Side-chain replacements in a nanobody against a winged helix protein

The starting design was a nanobody modelled against a winged helix DNA-binding domain-containing protein from the Terrabacteria group. All structures and changes in binding described here came from computation, and none was measured.

Target sequence: MLEPRFDTVIHAPVRLRICGLLNPVDRLDFSVLRTALDISDATLSKHLKTLINAGYVASTRAASTRRTDARRLTWLSLTANGRHAFDSHILALRIIAGDPGETSSQDHVATERNRTHEPR

Starting nanobody: EVQLVESGGGLVQAGGSLRLFCAASGFTVSDYSMAWLRQAPGKRREWVAVITKSGRLAYAKSVKDRFTISRDNAKNTVSLQMNSLKPEDTAIYFCAKLDFSPYGSTISWGQGTQVTVSS

Backbone model:
């Protein structure tokens, strides 16, 4: 069962957004992630390295079907541990912010899409 | 309640065009980053295009220069113009709302709309 757990590795503005963009998909390429976050390659790589070292993100390199230049395709994904840690962190943030959703004993399900008037 | 309803899908020949629409309710599209994702048969789900809250655009390399994401704040909709379609673009396309706040879990999306590109 998912329990709230604040995570200091995830709790940084950039790393929280990285996890949020990776959570709904099995993988996402580096260039899309960088552009959506509007940060430099170096800044994104630094934060990804922190997440990878924590065991939360995996990266793989693959030949792009359309790449013909030096920019190689790097795929990023949340690991099972990373996805669990992110969901637990969001739940903890909801409790800290006073969100009555999952802090109420009958509303456990509120992370996915929500709303929970009952478990979805 | 947040709802996203995709439409505009269908069958089209390779080289053709389609425009997908996403009608949003329960929130204002200009307050969030919005996106299109797709899932092809037997493949993993992938990001296709993103329009950020501030209006910046990002595209998957496989669709760059062929697809255009846009937002109509007056109609509270997001669109995806898809040109020069290829059989590999065949997928269910989902519109998504990105929510990075402590109250949002991650991404909300609709049921999707099927796009089928025949040769």
């Amino acid at each position: 069962m998912l329990e709230p757990r604040f995570d200091t590795v995830i709790h940084a503005p950039v790393r929280l957004r990285i996890c949020g963009l990776l959570n709904p998909v099995d993988r996402l390429d580096f260039s899309v992630l960088r552009t959506a976050l509007d940060i430099s390659d170096a800044t994104l790589s630094k934060h990804l390295k922190t997440l990878i070292n924590a065991g939360y993100v995996a990266s793989t390199r693959a030949a792009s079907t359309r790449r013909t230049d030096a920019r190689r395709l790097t795929w990023l994904s949340l690991t099972a541990n990373g996805r669990h840690a992110f969901d637990s962190h969001i739940l903890a943030l909801r409790i800290i912010a006073g969100d009555p959703g999952e802090t109420s004993s009958q509303d456990h399900v509120a992370t996915e899409r929500n709303r929970t008037h009952e478990p979805r | 309640e947040v709802q996203l309803v995709e439409s505009g899908g269908g069958l089209v020949q390779a080289g053709g065009s389609l425009r997908l629409f996403c009608a949003a309710s329960g929130f204002t599209v200009s307050d969030y980053s919005m996106a299109w994702l797709r899932q092809a048969p037997g493949k993993r789900r992938e990001w296709v295009a993103v329009i950020t809250k501030s209006g910046r655009l990002a595209y998957a390399k496989s669709v760059k220069d062929r697809f255009t994401i846009s937002r109509d704040n007056a109609k509270n909709t997001v669109s995806l113009q898809m040109n020069s379609l290829k059989p590999e673009d065949t997928a269910i396309y989902f519109c998504a709302k990105l929510d990075f706040s402590p109250y949002g879990s991650t991404i909300s999306w609709g049921q999707g709309t099927q796009v089928t590109v025949s040769s």

Numbering runs sequentially along each chain, and residues belong to the nanobody unless marked as the target's. The nanobody sat on the target through both framework and loops. Framework W47 packed against target L21, V25 and L28 and hydrogen-bonded to the backbone of target L21, while R44 met target D26 and W109 met target P24. In CDR2, T52 and A58 lay along a target helix, and R56 formed a salt bridge with target D38. CDR3 made contact through F100, Y103 and I107. Framework K61, R66 and K86 lay near like-charged target arginines.

Step 1. The predicted effect of I107A on binding was neutral. This CDR3 isoleucine had rested on target P24, whereas alanine made no lasting contact. The pose shifted and T106 met target G20, which may have offset the loss. The starting sequence remained the working design.

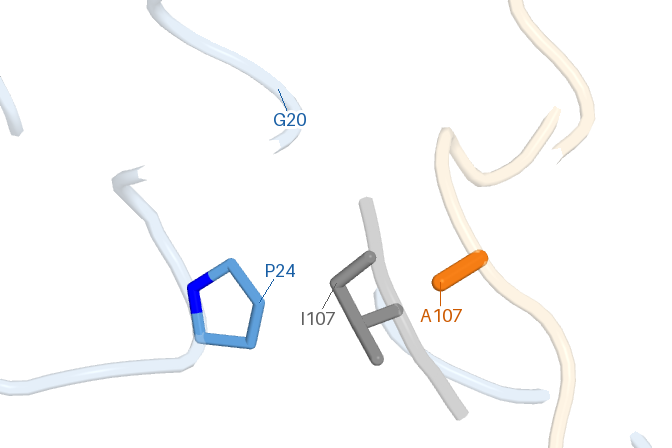
I107A beside target G20 and P24, with the old side chain in gray, the new one in orange and target residues in blue. The close-ups each come from a single predicted structure, whose polar contacts are dashed; the discussion ignores those that don't recur across predictions.

Step 2. When introduced into CDR3, F100V impaired predicted binding and was dropped. Phenylalanine had packed against target R17 and L21, and with valine the nanobody could not be placed reliably. The short side chain probably could not cover the surface that the ring had reached.

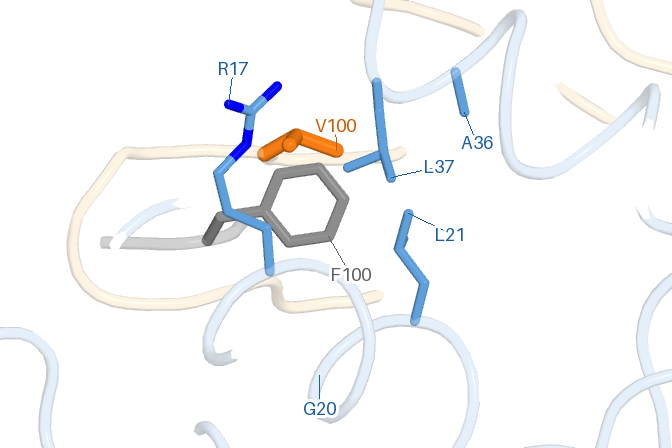
F100V with target R17, G20, L21, A36 and L37.

Step 3. Applied to CDR2, G55D was predicted to be neutral for binding. Although the pose moved, neither residue held a contact with the target, so the added charge apparently had no partner. G55 stayed.

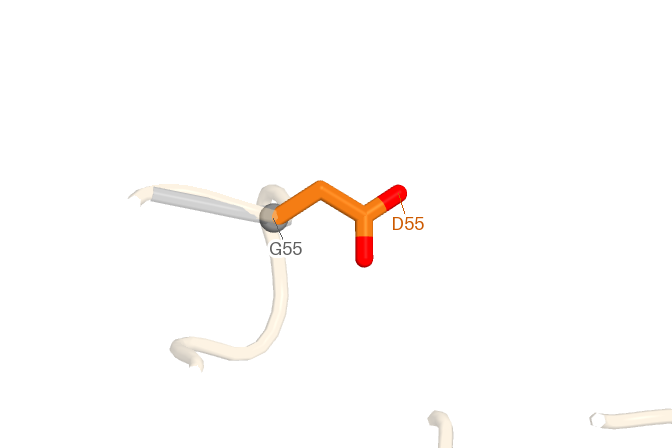
G55D, with the old nanobody laid onto the new pose and no target residue near enough to draw.

Step 4. V50M was expected to make binding neither stronger nor weaker. The CDR2 valine had only grazed target A36, and the longer methionine packed against it in a shifted pose. The closer contact brought no evident advantage, and V50 was retained.

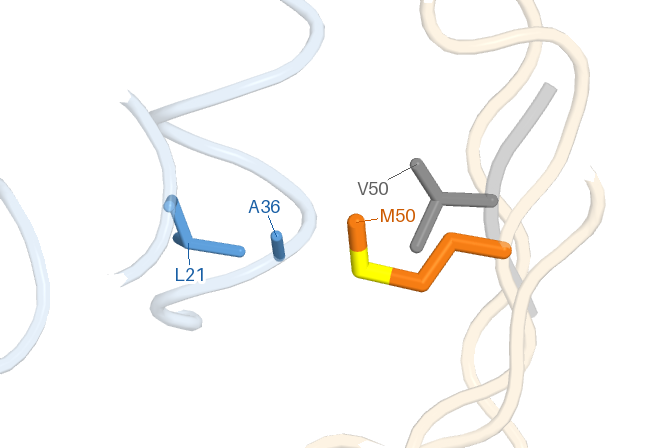
V50M near target L21 and A36.

Step 5. For S33T, in CDR1, the computed effect on binding was favorable. Serine had made no steady contact, while threonine, larger by a methyl group, brushed target A36. The pose shifted, and S101 gained a backbone hydrogen bond to target R17, so the benefit may have been largely indirect. S33T entered the working design.

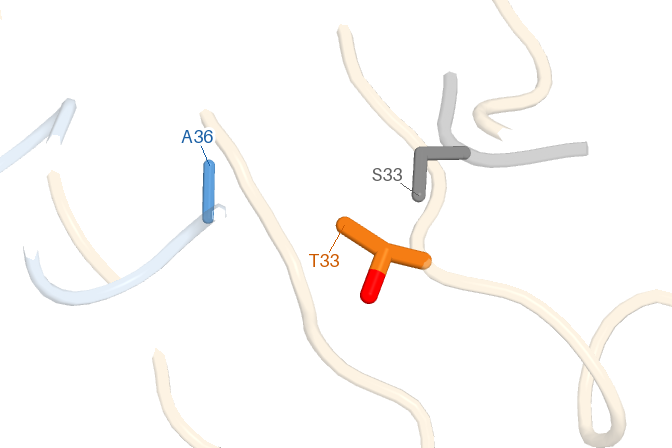
S33T beside target A36.

Step 6. Introduced into this new working design, L98W greatly impaired predicted binding and was discarded. Both side chains at this CDR3 position packed against target L21, but the pose changed, bringing R56 against target D38 and breaking the bond from S101 to target R17. The bulky indole probably could not fit without displacing the loop.

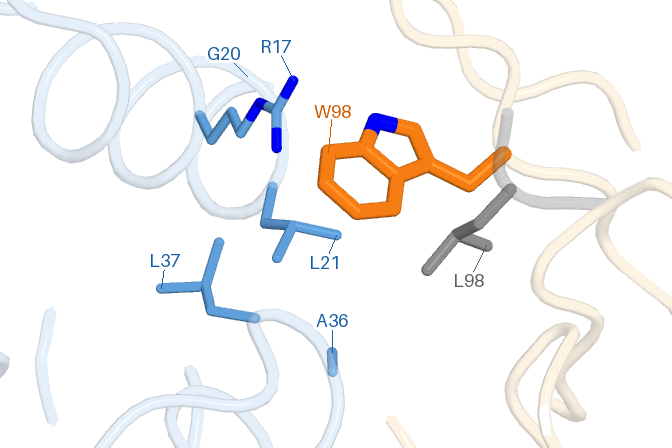
L98W among target R17, G20, L21, A36 and L37.

Step 7. Applied to CDR2, A58F was predicted to be highly detrimental to binding. Alanine had fitted against target V32 and T35, and the variant yielded no dependable pose. A methyl group lying so close to a helix likely marked a space too small for a ring. A58 was kept.

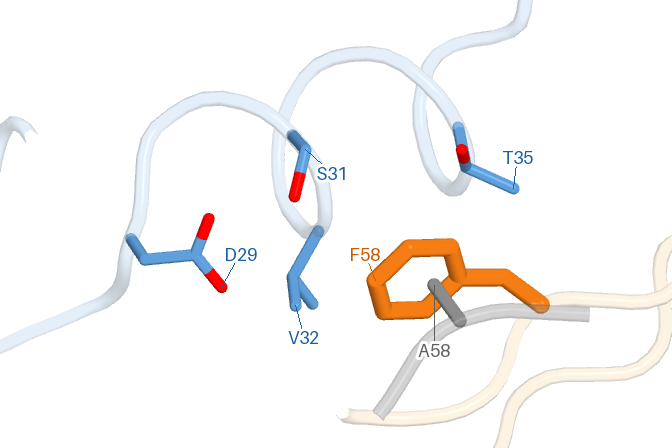
A58F facing target D29, S31, V32 and T35.

Step 8. There was reason to expect that S105L made binding stronger. The CDR3 serine had only skimmed target R17 and G20, whereas leucine packed against target G20 and L21. Glycine leaves an open patch on a helix, which a nonpolar side chain could plausibly cover. The pose shifted and F100 lost its contact with target L21, but S105L was carried forward.

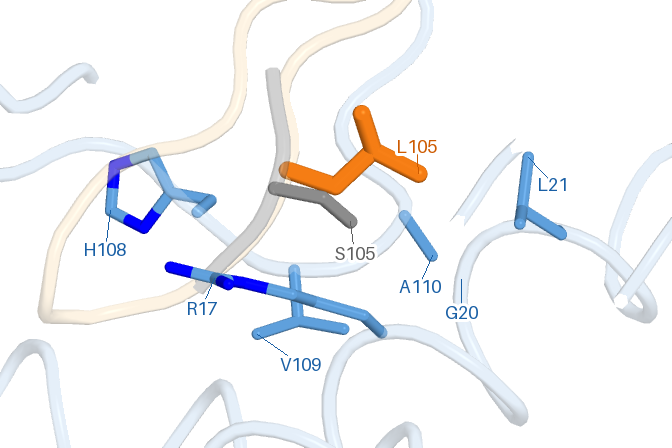
S105L with target R17, G20, L21 and H108 to A110.

Step 9. The predicted effect of I107A, now alongside T33 and L105, was unfavorable for binding. Here I107 had shared a backbone-to-backbone hydrogen bond with target R113, while alanine merely brushed target D107. Isoleucine may have helped position the backbone in this pose, which would explain why the replacement had cost nothing in step 1. It was not adopted.

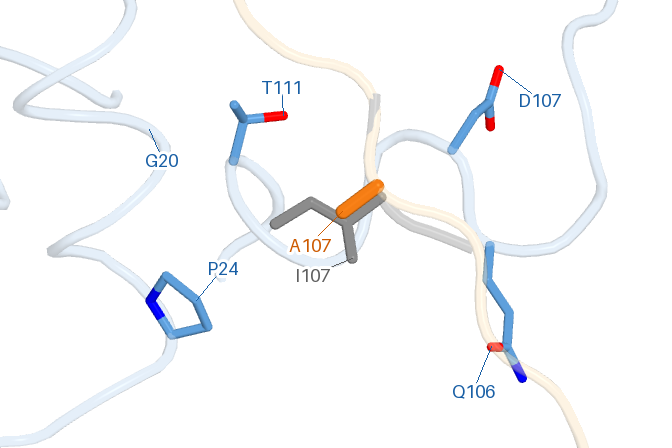
I107A with target G20, P24, Q106, D107 and T111.

Step 10. When introduced at the same position, I107N impaired modelled binding. The bond to target R113 was again lost, and asparagine only grazed target G20, although F100 regained target L21. A polar residue of similar size thus seemed no substitute for isoleucine, which stayed.

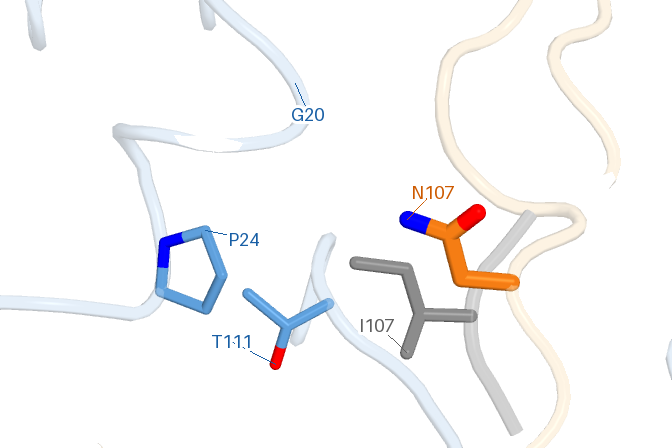
I107N near target G20, P24 and T111.

Step 11. Applied to CDR3, Y103V was predicted to be neutral for binding. Both residues made only glancing contact with target L16, suggesting that the ring contributed little in this pose. Y103 remained.

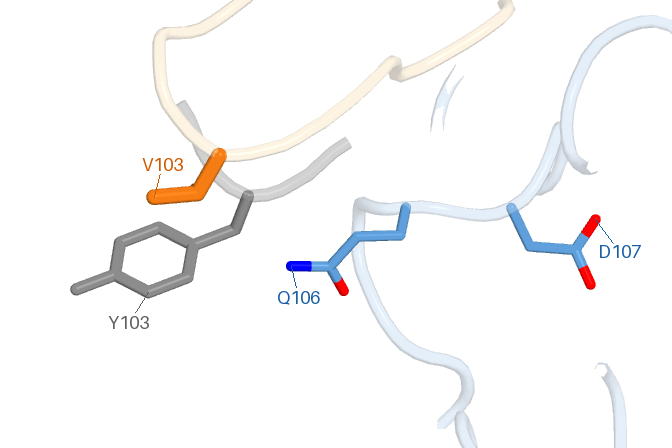
Y103V with target Q106 and D107.

Step 12. S108V was expected to leave binding about as strong as before. The CDR3 serine had lightly touched target R113, and valine made no persistent contact. There was apparently little to lose, and the working design was unchanged.

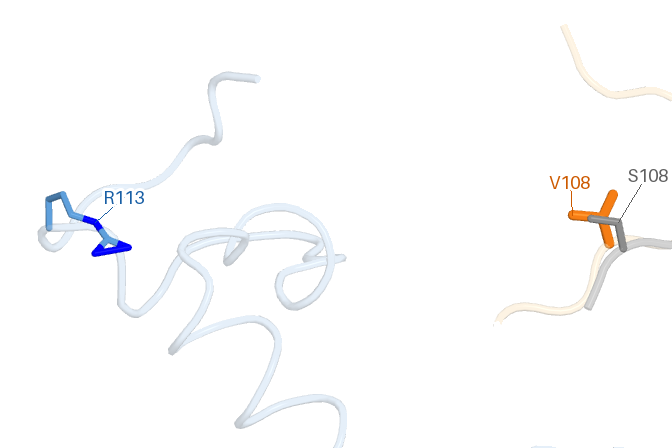
S108V beside target R113.

Step 13. For S101N, in CDR3, the computed effect on binding was neutral. Asparagine preserved the backbone hydrogen bond to target R17, consistent with an interaction that did not need the serine hydroxyl. The replacement was not kept.

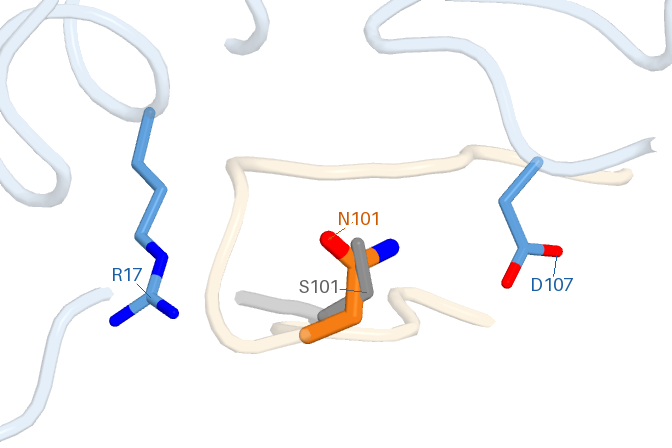
S101N with target R17 and D107.

Step 14. When introduced instead, S101G had no appreciable effect on predicted binding. Glycine gave up the bond to target R17, but the pose shifted and Y103 settled against target R94, possibly in compensation. S101 stayed.

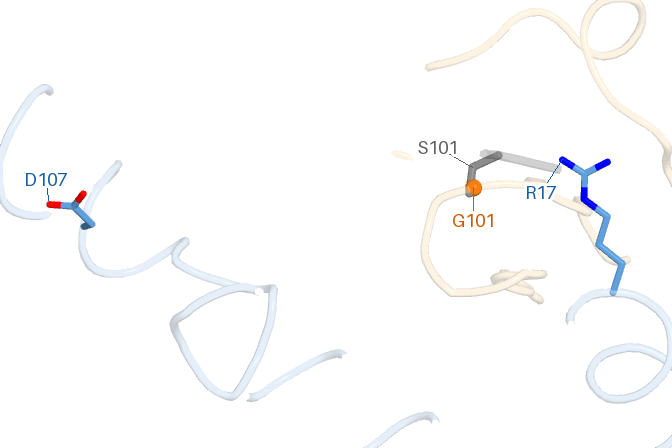
S101G with target R17 and D107.

Step 15. Applied to the next CDR3 position, P102G was predicted to be beneficial for binding. Proline had scarcely reached target R17. In the shifted pose, G102 and F100 both made backbone hydrogen bonds to that arginine, and Y103 gained packing against target H11 and A12. Removing the rigid proline ring probably let the loop turn its backbone toward the arginine. P102G joined the working design.

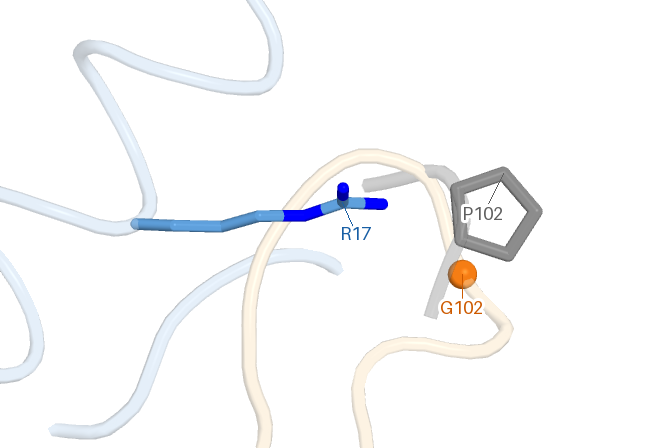
P102G beside target R17.

Step 16. There was reason to expect that R56K made binding neither stronger nor weaker. Lysine maintained the CDR2 salt bridge with target D38 despite a shift in pose, suggesting that either positive side chain could serve. R56 was retained.

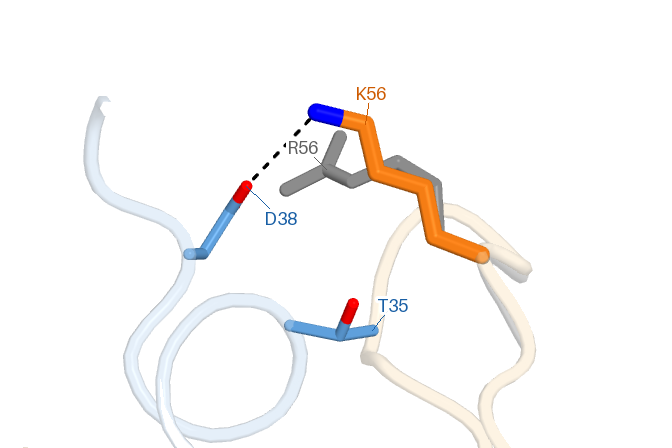
R56K with target T35 and D38.

Step 17. The predicted effect of I107F was unfavorable for binding. Isoleucine by now only skimmed target G20 and A110. Phenylalanine packed against target P24, but the pose moved, G102 lost its bond to target R17, and Y103 left target A12 and P13. The local gain seemed to come at the expense of the rest of CDR3, and I107 stayed.

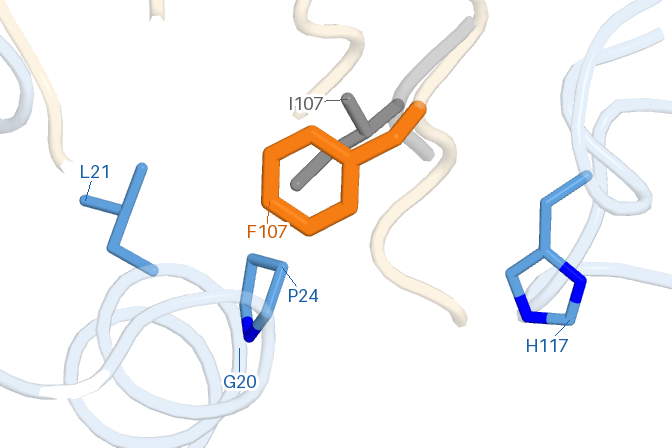
I107F among target G20, L21, P24 and H117.

Step 18. When introduced into CDR3, S108R left predicted binding essentially unchanged and was not adopted. Serine had no stable contact in this pose, whereas arginine reached target T116. That residue lay near the end of the chain, where mobility may have limited the value of a contact.

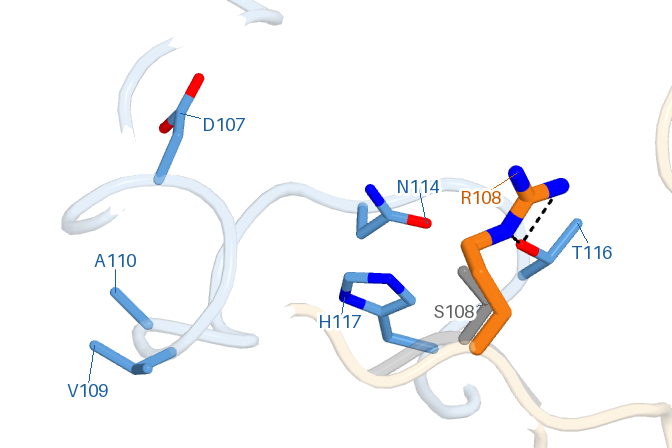
S108R with target D107, V109, A110, N114, T116 and H117.

The best design overall combined S33T, P102G and S105L. Its predicted binding was far better than that of the start, although its interface was modelled with only moderate confidence.

Final nanobody: EVQLVESGGGLVQAGGSLRLFCAASGFTVSDYTMAWLRQAPGKRREWVAVITKSGRLAYAKSVKDRFTISRDNAKNTVSLQMNSLKPEDTAIYFCAKLDFSGYGLTISWGQGTQVTVSS

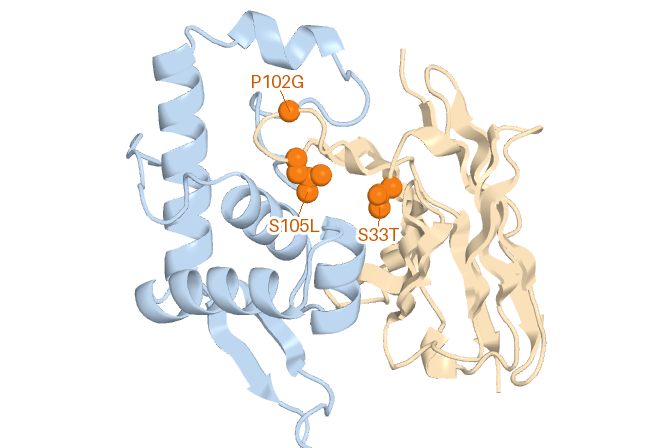
The whole final complex, with the target in pale blue, the nanobody in pale orange and the replacements S33T, P102G and S105L as orange spheres.

The predictions favored a binder whose CDR3 covered the target helix bearing R17, G20 and L21. Target R17 took backbone hydrogen bonds from F100, G102 and G104, with glycine preferred over proline at 102. Target L21 was met by the hydrophobic side chains of W47, L98 and L105, with leucine preferred over serine at 105. The ring of F100 lay against target R17, A36 and L37, that of Y103 against target H11 to P13 and L16, and that of W109 against target P24. Along target V32 to D38, the models favored threonine over serine at 33 and a small residue at 58, and accepted arginine or lysine at 56 for the salt bridge.

The replacements tried at 50, 55, 101 and 108 made little difference. The predictions argued against large aromatic residues at 58 or 98, against shortening F100 to valine and, once T33 and L105 were present, against exchanging I107 for alanine, asparagine or phenylalanine.